Our target was somatic embryogenesis receptor kinase 1, a leucine-rich repeat co-receptor from flowering plants. The site lay across a row of strands and their neighboring loops, a mixture of exposed aromatic rings, charged side chains and accessible backbone.

Here is the target sequence: MALFRLVSSLLLAIAAATSPAGAANPEGEALNALKTRLRDPTNVLQSWDPTLVNPCTWFHVTCDDQNRVIRLDLGNSNISGHLVPHLGRLKHLQYLELYRNNFSGKIPEELGNLKNLISLDLFGNKLEGEIPKSFANLKKLRFLRINNNRLTGSIPRELTTLSNLRVFDVSNNDLCGTIPVVGPFSKFSWQSYENNSRLSGPELQGLAPYDFGC

We started from this 74-residue minibinder: DELERLRRLLESGNATPDQLYDAAFKALLSSGAIPEDPNDPRFSKFGLTEEDFDKLEVLTPEDKRALIAYGESR

Predicted structure:
């Protein structure tokens, strides 16, 4: 009885001491969920090891001095697959740079949970569906480039509340409806909207004068 | 820390150009040498210049040339 209990207590202590690193790290778990959904023929994600205590030594992942993920830099990396809702768990993320890949599917609404996001670059992919209304939650957003995708639907009017937005590009999609013209949108040129045949903006030159609807 | 990681990668002789570029970028970013403006090519990662790399004393002229060429290929 006493020896059995001592052995059982030692095994529990060993198991607790040898628990896989990263099992309790939500940011490493979220990035690993992304990795498992991607095709990565050039192995740019090879260093993404979920057994590590955190993702801060992973290439293309940048952390602050408190080991919280602030940047994901995977631009022009020949990656394909879908974005995952788990990306919305990266609460400290400031820069999401995924441009010039082969990402497909819809933009997850959960990206609207990234309240510290400054830059969102998804341009030059194969993303489809609508621009999430939840992007209006990104109050710190300064740069939103989602051009050269297969996006549809209207530009959400809720985005006019993004008072920090300075760069906006939705060109070369299949968007429709009338462009917003208030708030930060009063400053964007027609180039931000070009090559969306059903997008109208009577106050901007080079766009259709009437709302043809979605 | 990021500078020391770059030094170790250079000394290993086994790091890929992509890994070296990432480590150099992080070293410059952590030292405040790169603007926080994402429209700045240097902040978008692959727009680093010879002037930027000159701030990293651990890089040889050959290292800088290789990194510049790699960034231009991306």

Every structure and outcome here was a model prediction, so experiments might tell a different story.

At the outset, the binder's first two helices met the target around T57, F59 and H60, while its loops reached toward Y95, Y99, F143 and N76. Each mutant was built on, and compared with, the best design so far, which I'll call the baseline.

We began with Q19K, and the predicted binding outcome was a large loss. Q19, on the binder's second helix, had rested against target F59. With lysine, the model could not place the binder confidently. Perhaps a positive charge suited that aromatic patch less than a neutral amide did.

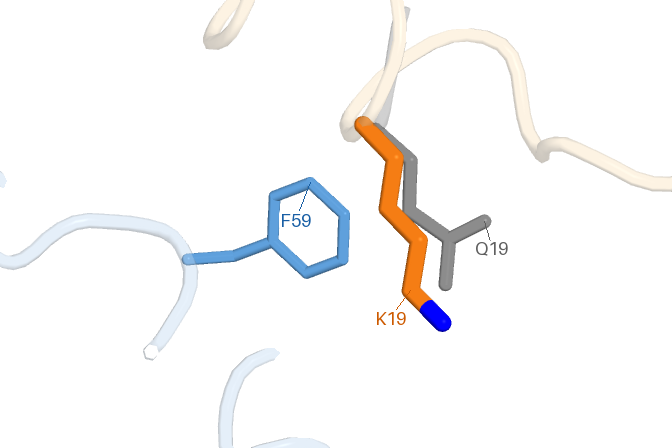
Q19K near target F59, with the old side chain gray, the new one orange and target residues blue. The close-ups each come from a single predicted structure, whose polar contacts are dashed; a bond that most other predictions lack is treated as absent in the text.

Computationally, the binder carrying R5I bound comparably to the baseline. R5, on the first helix, had hydrogen-bonded to the backbone of target T57 and lain against T57 and F59. Isoleucine kept none of this, while binder P38 picked up target R142. Apparently the arginine's contacts were dispensable, and we kept the baseline.

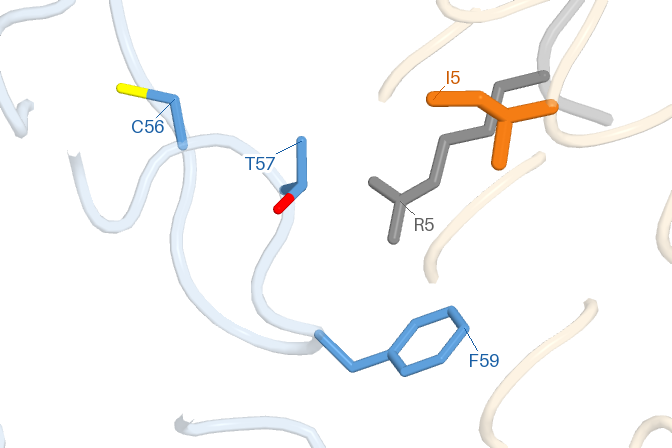
R5I with target C56, T57 and F59.

The K26R mutant was predicted to bind much worse. From the second helix, K26 had donated hydrogen bonds to the backbone of target W58 and V61, and with arginine no reliable pose emerged. The charge was unchanged, so I suspect the broad guanidinium could not fit where lysine's compact tip had.

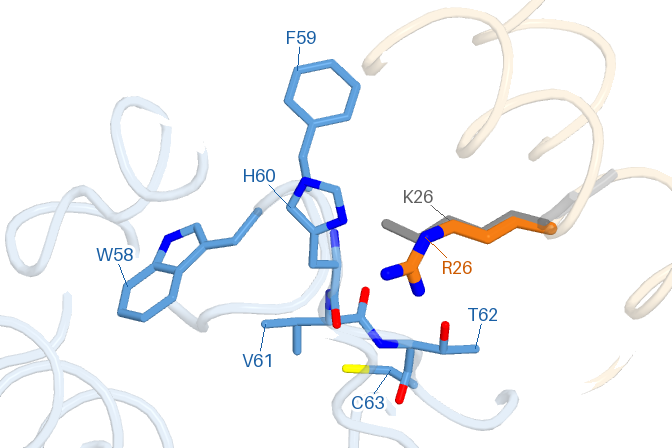
K26R with target W58, H60, V61 and their neighbors.

For D18E, the computed outcome was a heavy loss. D18, also on the second helix, had hydrogen-bonded to target H60, whereas glutamate left the binder's position uncertain. One extra methylene may have carried the carboxylate past its partner.

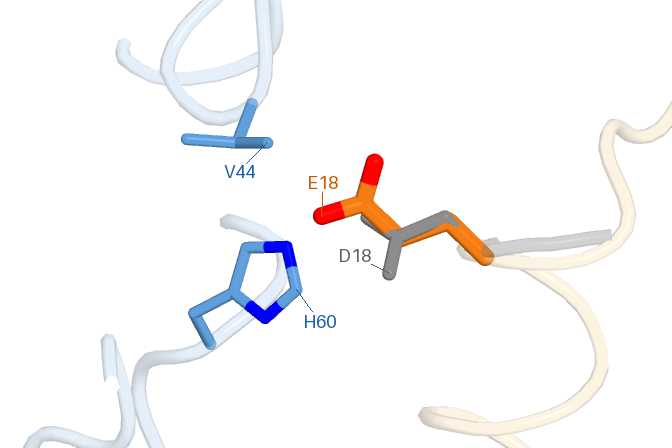
D18E with target V44 and H60.

In the model, the binder with S44G bound about as well as the baseline. This loop serine had hydrogen-bonded to target Y99 through its backbone, and glycine made no lasting contact. That bond seemed to matter little, and the swap was not adopted here.

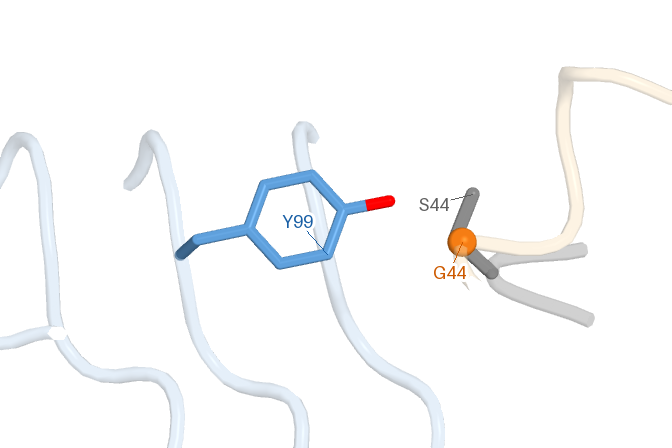
S44G with target Y99.

The L9Q+D37A mutant was expected to bind far worse. L9, on the first helix, had leaned on target F59, while loop residue D37 only grazed target F143. The pair yielded no trustworthy complex. Putting a polar group against the F59 ring was a plausible cause, but we could not separate the two swaps.

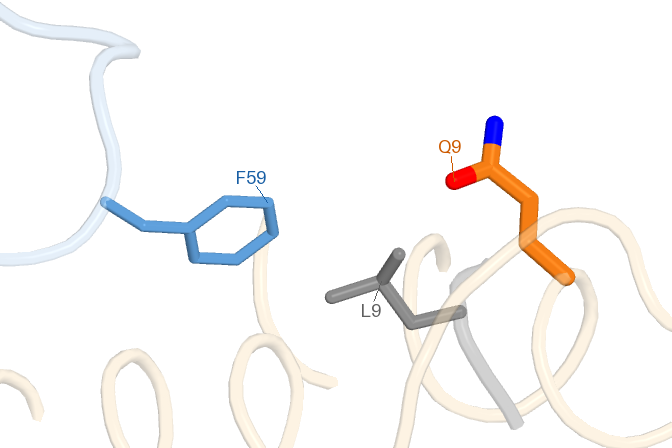
L9Q with target F59.

With P38R+K45E, the predicted result was a severe loss. In the binder's loop, P38 had sat against target F143 and K45 had hydrogen-bonded to target H60. The model now found no convincing arrangement. Either giving up proline's rigid ring or reversing the lysine's charge could have been responsible.

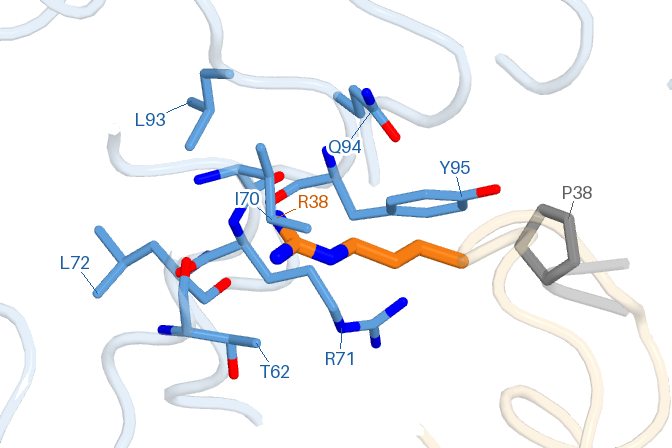
P38R with target R71, Q94, Y95 and nearby residues.

Computationally, L29F+R74A compared very unfavorably with the baseline. L29, on the second helix, had brushed target T62 and R71, and the binder's terminal R74 had hydrogen-bonded to target G75, N76 and S77. No dependable pose remained. The larger ring might have crowded the interface, or alanine might have released the terminus.

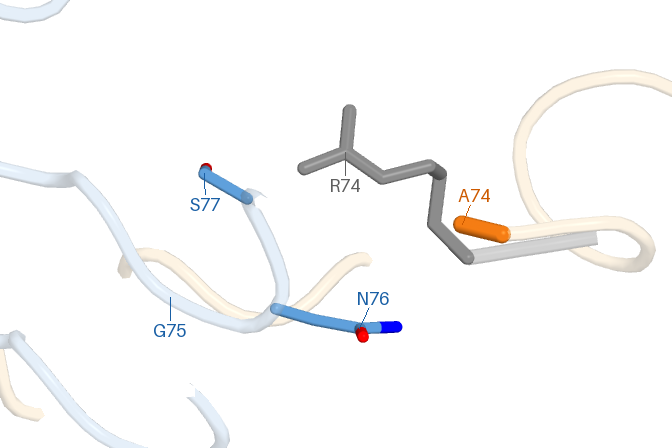
R74A with target G75, N76 and S77.

The K45R mutant was predicted to bind better. Where lysine had bonded to target H60, arginine reached the backbone of target G75, plausibly through its greater length and additional donors. Elsewhere, binder D18, L29 and F46 settled against target V44, R71 and N76, respectively, while F25 left R71 and R74 lost its bonds to G75 and S77. The gain may have reflected this whole rearrangement, and K45R entered the baseline.

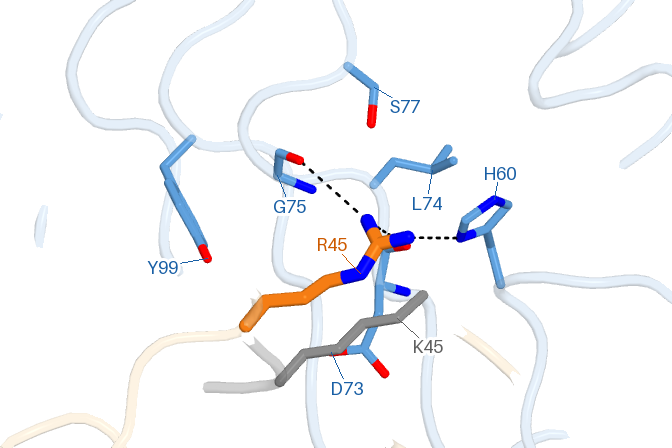
K45R with target H60, D73, G75 and Y99.

The modelled outcome for D18S was a large loss. Aspartate had been touching target V44 and bonding to H60, and with serine the binder could not be placed with confidence. A short, neutral hydroxyl was evidently a poor substitute for that carboxylate.

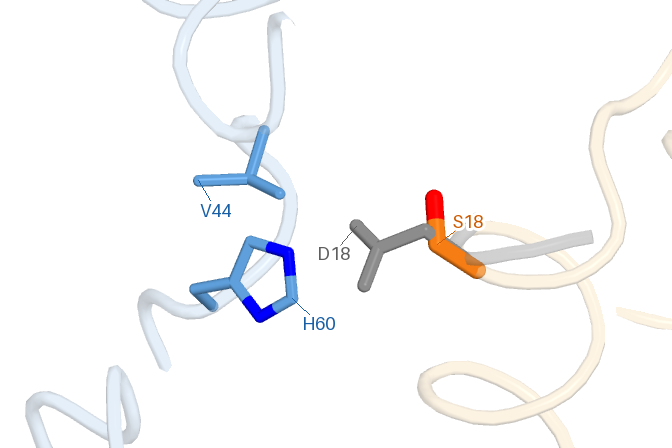
D18S with target V44 and H60.

By prediction, the binder carrying Q19R bound much less favorably than the baseline. Glutamine's contact with target F59 again gave way to an uncertain pose. Arginine can stack on aromatic rings, but both long, positive side chains had now fared badly here, suggesting a problem of charge or length.

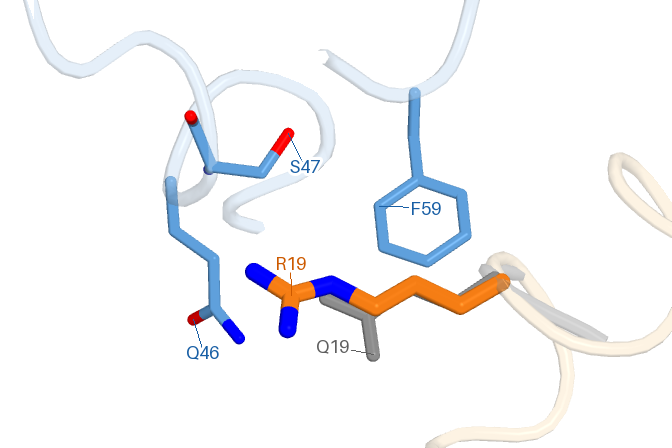
Q19R with target Q46, S47 and F59.

S44G came up again, now alongside R45, and this mutant was predicted to bind better. Neither serine nor glycine held a stable target contact, but the pose moved. Binder F43 met target F143, and binder F46 met Y99 and F123. Meanwhile R5 stopped packing on target T57, and N39 and R45 lost their bonds to target R145 and G75. Glycine's flexibility may have let the loop resettle. The swap joined the baseline, a reminder that an edit's effect can depend on its neighbors.

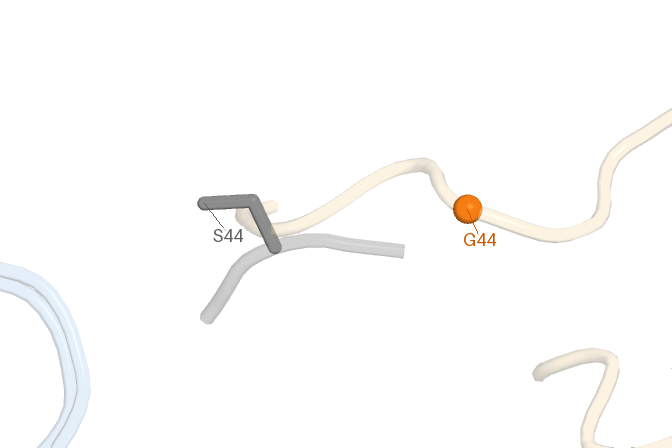
S44G, with no target residue close enough to be drawn.

For D18E on this new baseline, the computed outcome was a steep loss. Aspartate had still been contacting target V44 and H60, and glutamate again gave no credible pose. Together with serine, this suggested that both length and charge mattered.

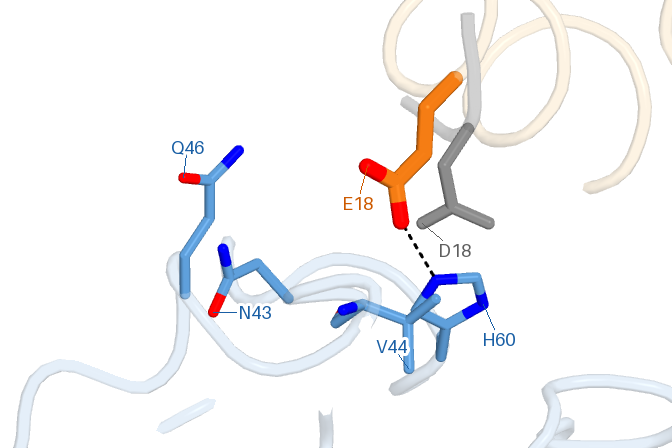
D18E with target N43, V44, Q46 and H60.

Computationally, the binder carrying F43G+R74K bound more favorably than the baseline. F43 had rested on target F143, whereas glycine merely skimmed Y99. R74 had bonded to the backbone of target G75 and lain against N76; lysine stayed against N76 and hydrogen-bonded with it instead. The pose shifted again: binder F46 left target Y99, F123 and R145, but E36 bonded to target R71, D37 bonded to Y95, and R5 returned to T57. Removing the ring may have let the loop seat differently, though neither swap was tested alone. Both were carried forward.

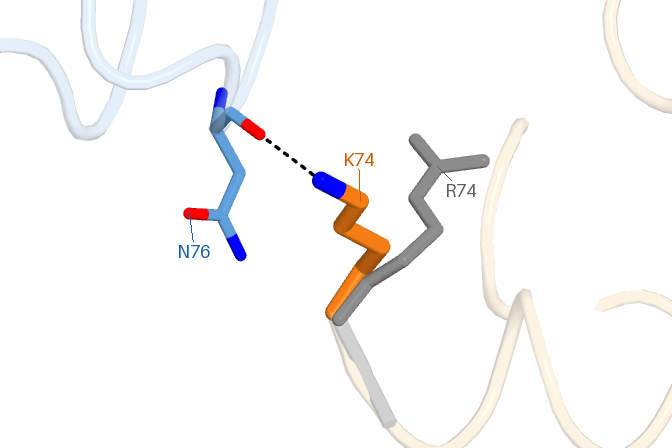
R74K with target N76.

The L10A+F46P mutant was expected to bind about as well as the baseline. Position 10, on the first helix, had no persistent target contact either way, and proline gave up F46's faint contacts with target G75, N76 and Y99. As the pose moved, binder P38 reached target E97 and F25 left R71. Binder R45 traded target H60 and D73 for a backbone bond to Y99, approaching the like-charged R71. These changes may have cancelled out, and the baseline stood.

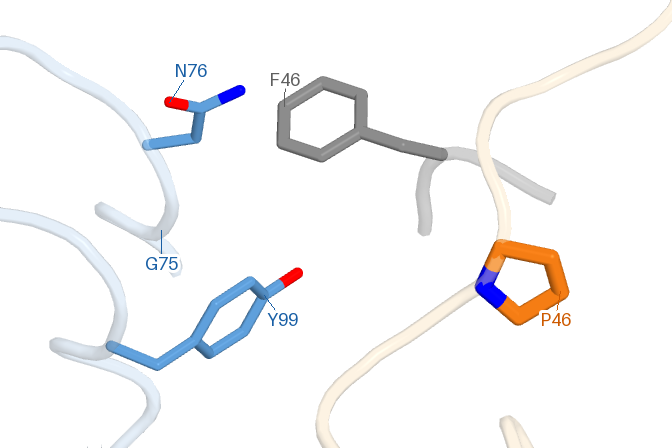
F46P with target G75, N76 and Y99.

The predicted outcome for L9A was a loss. Leucine had covered target F59, and alanine no longer reached it. Binder R5 also slipped off F59, and E36 lost target R71 and Y95. This single swap suggested that hydrophobic bulk at position 9 helped steady the wider interface.

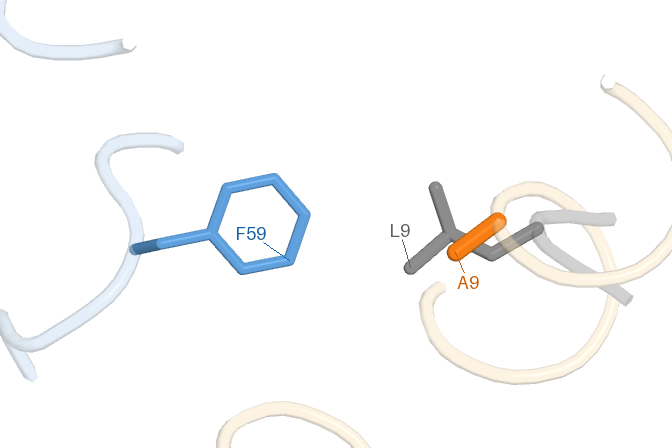
L9A with target F59.

In the model, E36L+R42N bound less favorably than the baseline. At loop position 36, leucine still lay against target Y95 but lacked the backbone bond to R71. At 42, asparagine kept the backbone bond to target Y99, packed against that residue, and removed a positive charge near target R100. However, binder P38 lost target S119, F143 and R145. Any electrostatic relief was apparently outweighed, although I could not blame either swap alone.

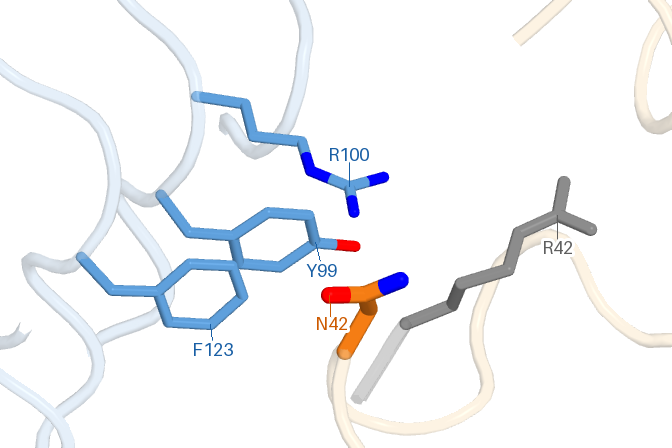
R42N with target Y99, R100 and F123.

The best design overall therefore carried F43G+S44G+K45R+R74K. It had a confidently modelled interface and was predicted to bind far better than the starting design.

Here is its sequence: DELERLRRLLESGNATPDQLYDAAFKALLSSGAIPEDPNDPRGGRFGLTEEDFDKLEVLTPEDKRALIAYGESK

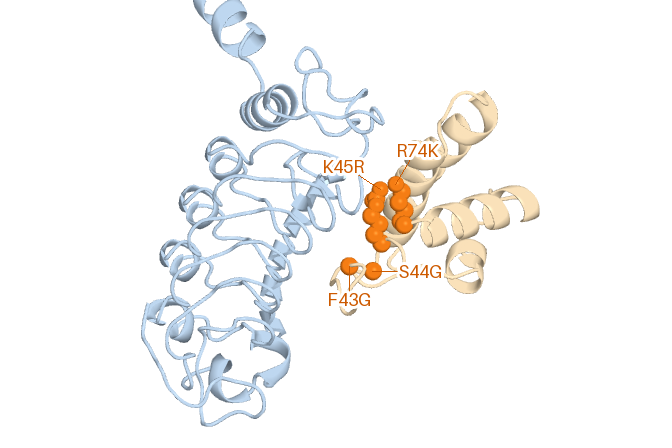
The final complex, with the target pale blue, the binder pale orange and side chains that differ from the start as orange spheres.

So what did this target want? Around its F59 and H60, the predictions favored keeping the binder's helices as they were: a sizeable hydrophobic residue at 9, aspartate at 18, neutral glutamine at 19, and lysine at 26 to meet the target backbone. Binder D22 also contacted that patch, and F25 and L29 lay against target R71, though none was tested alone. R5 appeared replaceable.

In the loops, the predictions favored arginine at 45, which ended up beside target H60 and D73, and glycine at 44 once that arginine was present. Glycine at 43 and lysine at 74, the latter against target N76, were favored as a pair. Binder E36, D37 and P38 covered the region around target Y95 and F143, with D37 forming a salt bridge to R142, so the model supported retaining those acids and the proline, although they were only changed in combinations.

What the predictions argued against was a long positive side chain at 19, a shrunken one at 9, or even a conservative swap at 18 or 26. The computed gains all came from the loops.